Target, a Nudix hydrolase domain-containing protein from Actinomycetes: MRRNIATFTRATDEKCVTTPVRGRTAAVTVSVLDADRDAHVLMIKRAPRGLNSGQWALPGGRIDPGETATEAALRELYEEVGLQLTEDHIVGALDDFVTDSGFVITPIVAVVTGSPRLQRNPAEVQSLHRIPLDRLVSDDLPRWAPTPEGPLLQMPLRSNMVVHAPTGAILLQFREVALLGRHITVAGLQQPAFTRV

Starting minibinder, 86 residues: SLDEFLNSGGTPEDRKDHKRDNFQFIQSLMMEMYGFEDKPPTREQQKQVFRRFLNIYGLPDDEKTVDEVFAFFEEQGRIDEEEDRR

Structure prediction before any mutation:
Amino acid sequence: MRRNIATFTRATDEKCVTTPVRGRTAAVTVSVLDADRDAHVLMIKRAPRGLNSGQWALPGGRIDPGETATEAALRELYEEVGLQLTEDHIVGALDDFVTDSGFVITPIVAVVTGSPRLQRNPAEVQSLHRIPLDRLVSDDLPRWAPTPEGPLLQMPLRSNMVVHAPTGAILLQFREVALLGRHITVAGLQQPAFTRV
Amino acid sequence: SLDEFLNSGGTPEDRKDHKRDNFQFIQSLMMEMYGFEDKPPTREQQKQVFRRFLNIYGLPDDEKTVDEVFAFFEEQGRIDEEEDRR
Repeated sequence: MRRNIATFTRATDEKCVTTPVRGRTAAVTVSVLDADRDAHVLMIKRAPRGLNSGQWALPGGRIDPGETATEAALRELYEEVGLQLTEDHIVGALDDFVTDSGFVITPIVAVVTGSPRLQRNPAEVQSLHRIPLDRLVSDDLPRWAPTPEGPLLQMPLRSNMVVHAPTGAILLQFREVALLGRHITVAGLQQPAFTRV
Repeated sequence: SLDEFLNSGGTPEDRKDHKRDNFQFIQSLMMEMYGFEDKPPTREQQKQVFRRFLNIYGLPDDEKTVDEVFAFFEEQGRIDEEEDRR
């Protein structure tokens, strides 16, 4: 895993980067909890607030002025789930994902040995979920649902958990690059561009 | 039709799964379009998410259709929250 990410060349500088304008940058953490052959990626369900609630997500948020993506990812991880990590836990970064609205999301990969104590912030997090790495590498992932605009990426991680882009695309790239040692870019994983009719 | 699309599925379980998958897709579109903005999306911005959903599936996106989809997924959100409590 660490070697696979260390050799990964991000497409950010040449193909997938938009210039961040008006502070439209965010960082998320792919946190691997590596406990005695029982490794999991940490996911959250966001606290309910109408239709903008209950999203399956990675811990993360906006990058504050003067903050690096790594600093933002670690700050948000602590604020949301009580997990205090340092740069020593960071393995690397995956491709920036550019949303339809022009937000640029930088995924930071971290590894923690053992079973650290977590403490969710109930104002922001409804529930914590540990997804086994064995589930992420299963050969029935990804699932591509057809639409008139093209195939839609889906990551069915549990019977009641189907994860779409951006989070699903980040998890798929993590699976391919970090877990399977493949070299893929986010460009082929983004949903169709937002189009006006 | 919108009603036929939203209620697709051969078995009751398939129809339940289709609705949940579409609700989770709406939530992902909300995240992609507005998830990192400083303020929560307004009702008009939420309607733009539903228009995007309708456009992706080649469905009509007039105001009445948007309002119907909005109401449908508000109900689905309530159902999913109830199931999470079990």

The site combined target strands, including Gln55, Phe103 and Val162, with loops carrying Leu51, Asp100, Thr147 and His164. The binder's second helix supplied much of the interface. In the loop after it, binder Phe36 lay against a largely nonpolar patch while Glu37 and Asp38 paired with target arginines. The third and fourth helices added further contacts. All structures were computed, and every effect on binding was judged from those models rather than measured.

Each mutant was built on, and compared with, the best design so far, called the reference.

## Mutant 1: D21T

D21T, compared with the starting design, was predicted to enhance affinity greatly. In the binder's second helix, Asp21 had formed a salt bridge with target Arg143, whereas Thr21 rested against target Val162. Binder Asp84 also gained packing against target Lys45, and binder Met30 lost contact with target Asn52.

A salt bridge must repay the cost of stripping water from two charges. A small, neutral side chain with a methyl group probably suited the neighboring valine better. This mutant became the reference.

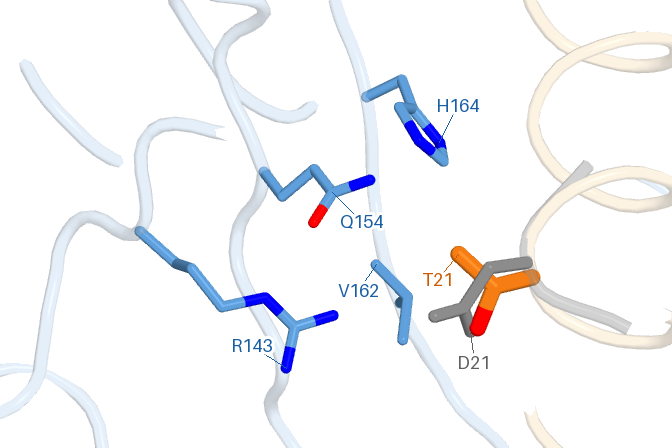
D21T, with the old side chain in gray, the new one in orange, and target Arg143, Gln154, Val162 and His164 in blue. In every panel, a dashed line is a polar contact in that particular model; the description keeps to bonds found in a majority of the models.

## Mutant 2: I56M

I56M was flagged as probably making no difference to predicted affinity. Ile56, in the binder's third helix, had touched target Thr147, and methionine reached target Pro192 instead. One modest packing contact apparently substituted for another, and the edit was not kept.

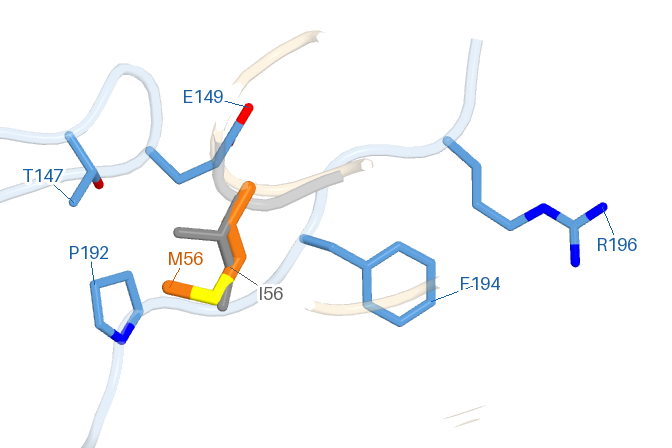
I56M beside target Thr147, Pro192 and Phe194.

## Mutant 3: M30L, D38M, R52Y, F70V

Following M30L, D38M, R52Y and F70V, the modelled complex was much less stable. Binder Leu30 only grazed target Leu51, and Val70, in the fourth helix, lost the contact that phenylalanine had made with it. Binder Met38 replaced a salt bridge to target Arg62 with simple packing. In the third helix, Tyr52 exchanged the salt bridge to target Glu149 for a hydrogen bond and added contacts around target Pro192, Ala193 and Phe194.

The lost charge pairs and thinner packing around Leu51 may have outweighed those additions, but no single edit could be blamed. None was carried forward.

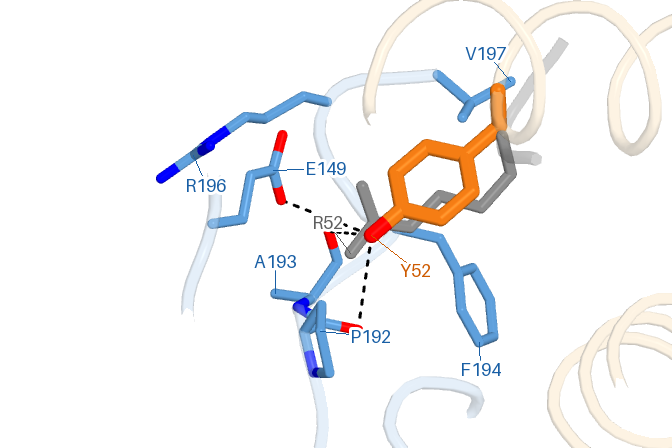
R52Y among target Glu149, Pro192, Ala193 and Phe194.

## Mutant 4: E32V, F70H

Predicted binding strength with E32V and F70H was higher than for the reference. Glu32, in the binder's second helix, had held its negative charge near target Asp100. Valine removed that charge, kept the backbone hydrogen bonds to target Asp100 and Ser101, and met target Pro166. Binder His70 gave up the packing on target Leu51.

Relief of charge repulsion was a plausible explanation, although the two edits were not separated. Both entered the reference.

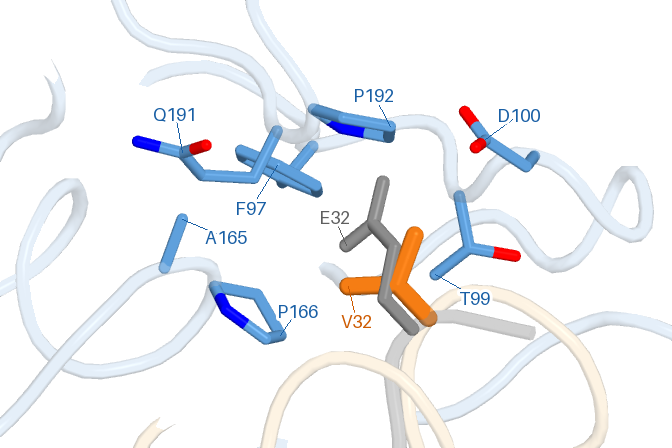
E32V near target Thr99, Asp100 and Pro166.

## Mutant 5: P12E, M30L, V32M, R86Q

Under P12E, M30L, V32M and R86Q, the interface was predicted to become stronger. Binder Met32 retained valine's contacts and extended to target Phe97, Thr99, Ala165 and Phe194. Binder positions 12, 30 and 86 had no persistent target contact before or after. Elsewhere, binder Ser28 gained a hydrogen bond to the backbone of target Ala165, and binder Gln24 lost its packing against target Trp56.

The long, flexible methionine seemed to fill a largely nonpolar pocket more completely, though its share of the gain was not isolated. All four edits were carried forward.

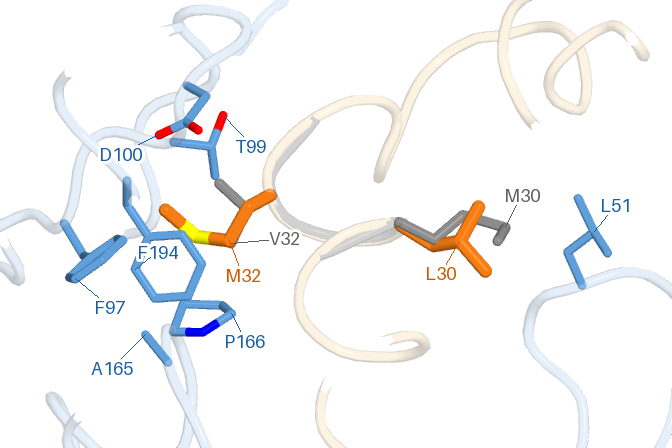
V32M and M30L with target Leu51, Phe97, Pro166 and Phe194.

## Mutant 6: F25A, R52Y, N55Y, F73I

For the mutant with F25A, R52Y, N55Y and F73I, binding was expected to be much weaker than the reference's. Binder Phe25 had spanned target Leu152, His164 and Phe194, but alanine reached only His164. Binder Tyr52 lay against target Phe194, losing arginine's salt bridge to Glu149 and hydrogen bond to the Ala193 backbone.

New contacts from binder Tyr55 to target Glu149 and Val197, and from binder Ile73 to target Leu51, evidently did not compensate. Removing the Phe25 ring may have left a cavity, and R52Y was also a suspect. The reference stood.

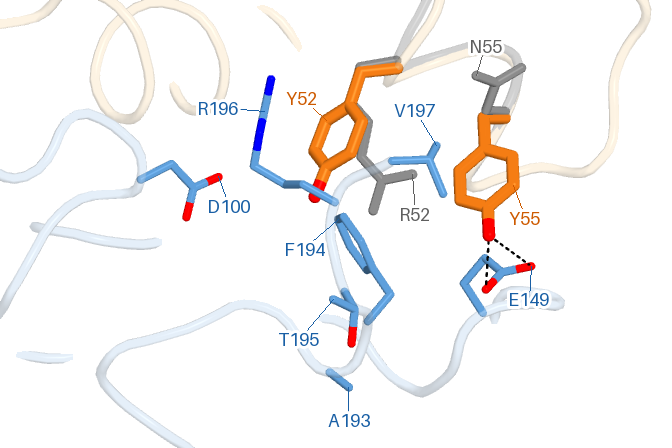
R52Y and N55Y near target Glu149, Phe194 and Val197.

## Mutant 7: P41Q, I56R

P41Q with I56R was predicted to reduce affinity sharply. Binder Gln41 lost proline's faint contact with target Leu51, and binder Arg56 lay against target Val197 instead of Thr147. The whole pose shifted, separating binder Arg52 from target Glu149 and binder Tyr57 from target Thr147. Either a loop loosened by losing proline or a bulky new charge in the third helix could have caused the movement. Neither edit was kept.

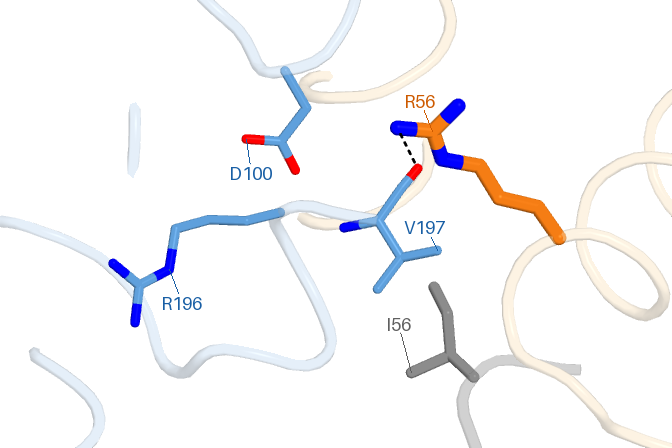
I56R with target Asp100, Arg196 and Val197, the old binder laid onto the new pose.

## Mutant 8: I56V

I56V registered as probably neutral for computed affinity. Binder Val56 met target Thr147 as isoleucine had, suggesting that the extra carbon contributed little. The reference retained Ile56.

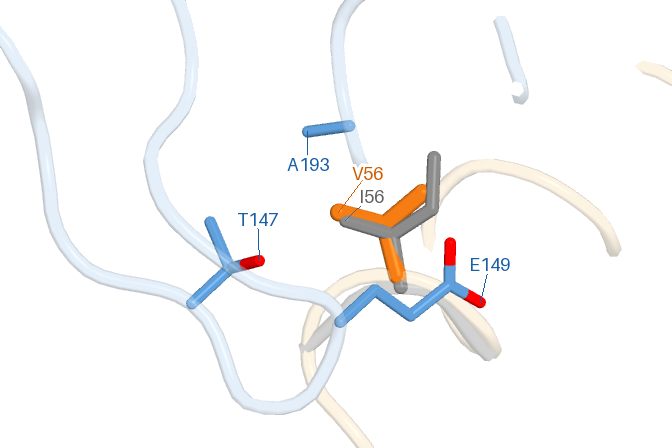
I56V beside target Thr147, Glu149 and Ala193.

## Mutant 9: M31F, M32E, Q46K, R52K

Following M31F, M32E, Q46K and R52K, the modelled complex was about equally stable. Binder Phe31 kept contact with target Gln55 and Pro166 and added Asn52. Binder Glu32 lost much of methionine's packing and again placed a negative charge near target Asp100. Binder Lys52 paired with that aspartate instead of Glu149, while binder Lys46 lost a marginal contact with target Leu51.

The lysine may have offset the repulsion, and the phenylalanine some of the lost packing. Met32 was therefore replaceable in this combination, but the reference did not change.

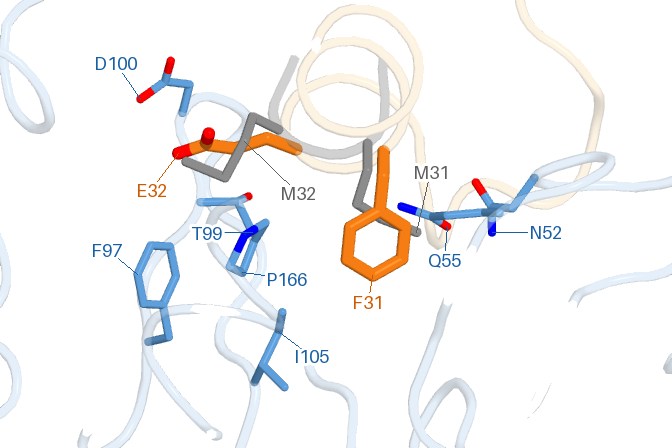
M32E and M31F among target Asn52, Gln55, Asp100 and Pro166.

## Mutant 10: G58V

Computed binding strength for G58V seemed level with the reference's. In the loop after the binder's third helix, valine settled against target Pro148, which glycine had only brushed. The added contact brought no evident benefit, and the edit was left out.

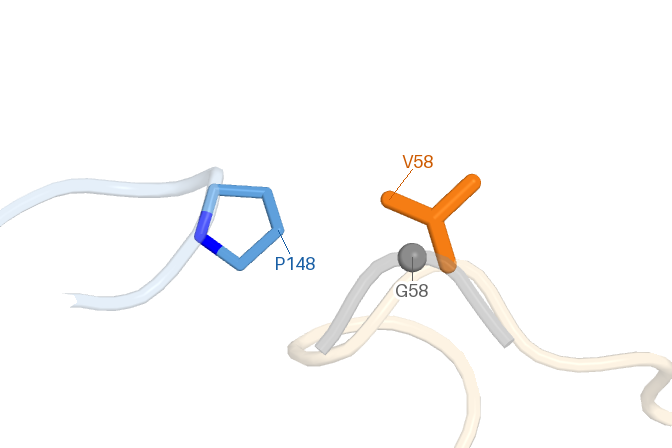
G58V next to target Pro148.

## Mutant 11: D38E, I56V

Under D38E and I56V, the interface was predicted to become neither stronger nor weaker. Binder Glu38 lost the salt bridge to target Arg62, while binder Val56 stayed against target Thr147. Since I56V alone had been neutral, the bridge probably contributed little. Neither edit was adopted.

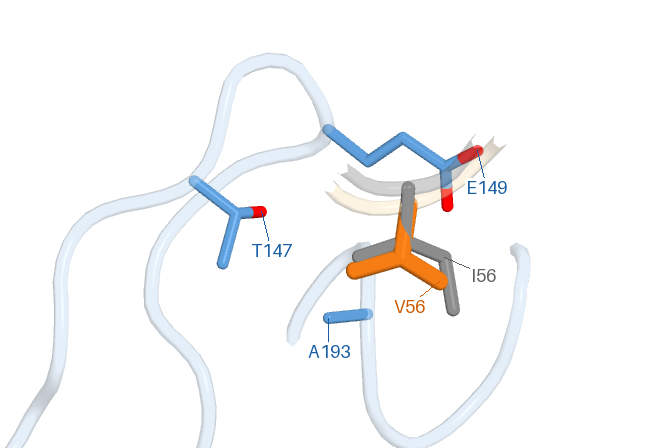
I56V with target Thr147, Glu149 and Ala193.

## Mutant 12: E37D

For E37D, binding was expected to be on par with the reference's. The shorter binder Asp37 lost the salt bridge to target Arg24 and instead lay against target Leu51, with hydrogen bonds through its backbone to Leu51 and Asn52. Hydrogen bonds around binder Met32 rearranged, and binder Ser28 lost contact with target His164 and Ala165. Gains and losses apparently balanced, and Glu37 stayed.

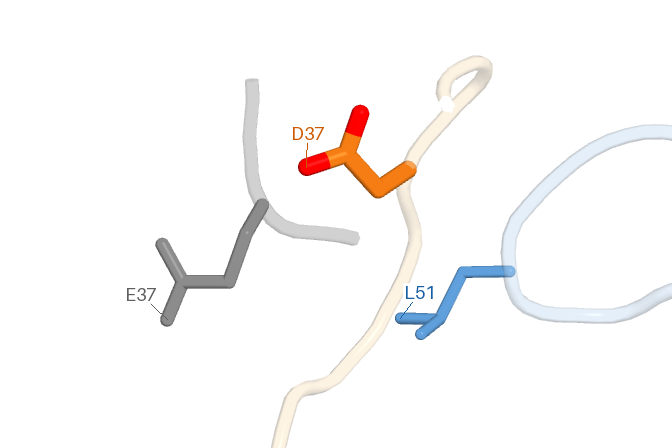
E37D beside target Leu51, the old binder laid onto the new pose.

## Mutant 13: Y57F

Y57F was predicted to preserve affinity. Either ring in the binder's third helix rested on target Thr147, so the hydroxyl appeared dispensable. The hydrogen bond from binder Ser28 to target Ala165 again disappeared without evident cost. The reference kept tyrosine.

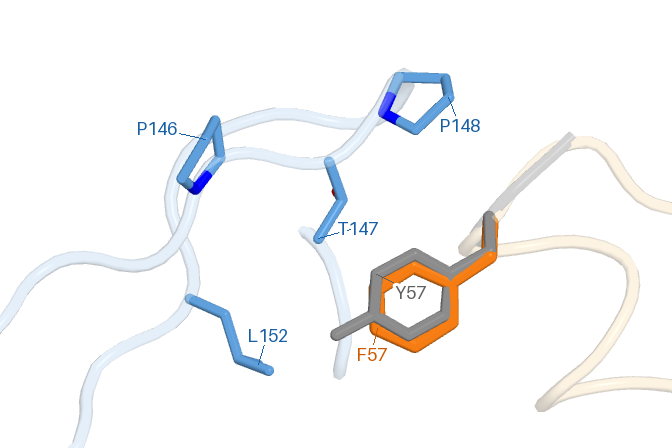
Y57F near target Pro146, Thr147, Pro148 and Leu152.

## Mutant 14: T21W, Q24L, M31S, P41V

T21W, Q24L, M31S and P41V together were flagged for a large predicted loss of affinity. Binder Gln24 had hydrogen-bonded to the backbone of target Asn160 and Val162, which leucine's side chain could not do. Binder Ser31 scarcely reached target Gln55 and Pro166, where methionine had packed. Binder Trp21 kept target Val162 and added Arg143, and binder Val41 remained peripheral.

The losses at positions 24 and 31 offered the simplest explanation, though tryptophan's bulk could also have mattered. The mutant was set aside.

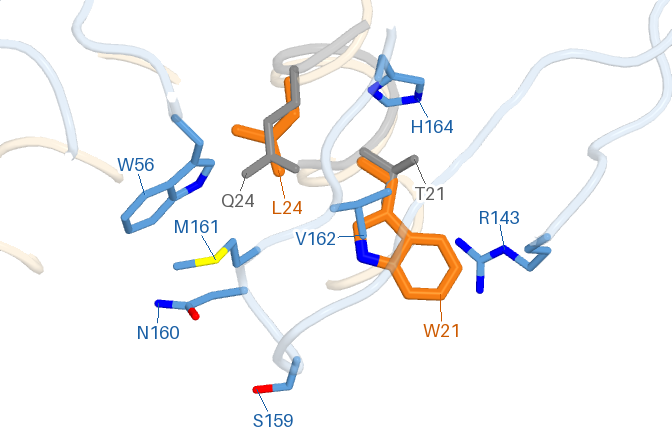
Q24L and T21W among target Arg143, Asn160 and Val162.

## Mutant 15: T21S, Q27H, L30F, F73V

Following T21S, Q27H, L30F and F73V, the complex was predicted to be far less stable. In the reference, binder Thr21 had touched target Val162, and binder Gln27 had hydrogen-bonded with target Ser53 and Gln55. Binder Leu30 and Phe73 had made little or no target contact. The mutant could not be placed reliably on the target, so there were no new contacts to explain the result, and it was not kept.

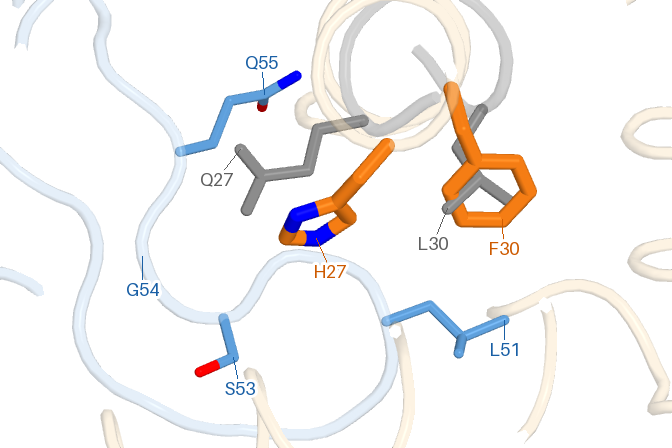
Q27H and L30F with target Leu51, Ser53, Gly54 and Gln55, the mutant laid onto the reference's pose.

## The best design and what the target favored

Mutant 5 was the best overall, with predicted binding far stronger than the start's. It carried P12E, D21T, M30L, E32M (by way of valine), F70H and R86Q.

Final sequence: SLDEFLNSGGTEEDRKDHKRTNFQFIQSLLMMMYGFEDKPPTREQQKQVFRRFLNIYGLPDDEKTVDEVHAFFEEQGRIDEEEDRQ

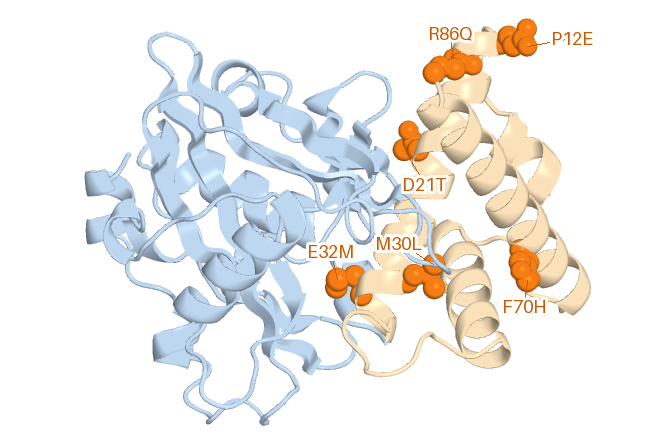
The final complex, with the target in pale blue, the binder in pale orange and side chains that differ from the start as orange spheres.

The predictions favored an interface carried by the binder's second helix. The clearest preference was for threonine over aspartate at position 21, beside target Val162. Grouped edits suggested a long nonpolar side chain at 32, reaching target Phe97 and Phe194. They also supported an aromatic ring at 25, a large hydrophobic residue at 31, and glutamines at 24 and, less certainly, 27 to hydrogen-bond with the target backbone. Outside that helix, the best design retained binder Phe36 against target Phe103 and Ile105, although it was never varied, and binder Arg52 paired with target Glu149.

Conservative edits at binder positions 37, 38, 56 and 57, and valine at 58, made little predicted difference. The models argued against an uncompensated negative charge beside target Asp100. They also disfavored combinations that shrank binder residues 25 or 31, replaced either glutamine, put tyrosine at 52 or arginine at 56, or removed Pro41, though none of those edits was tested alone.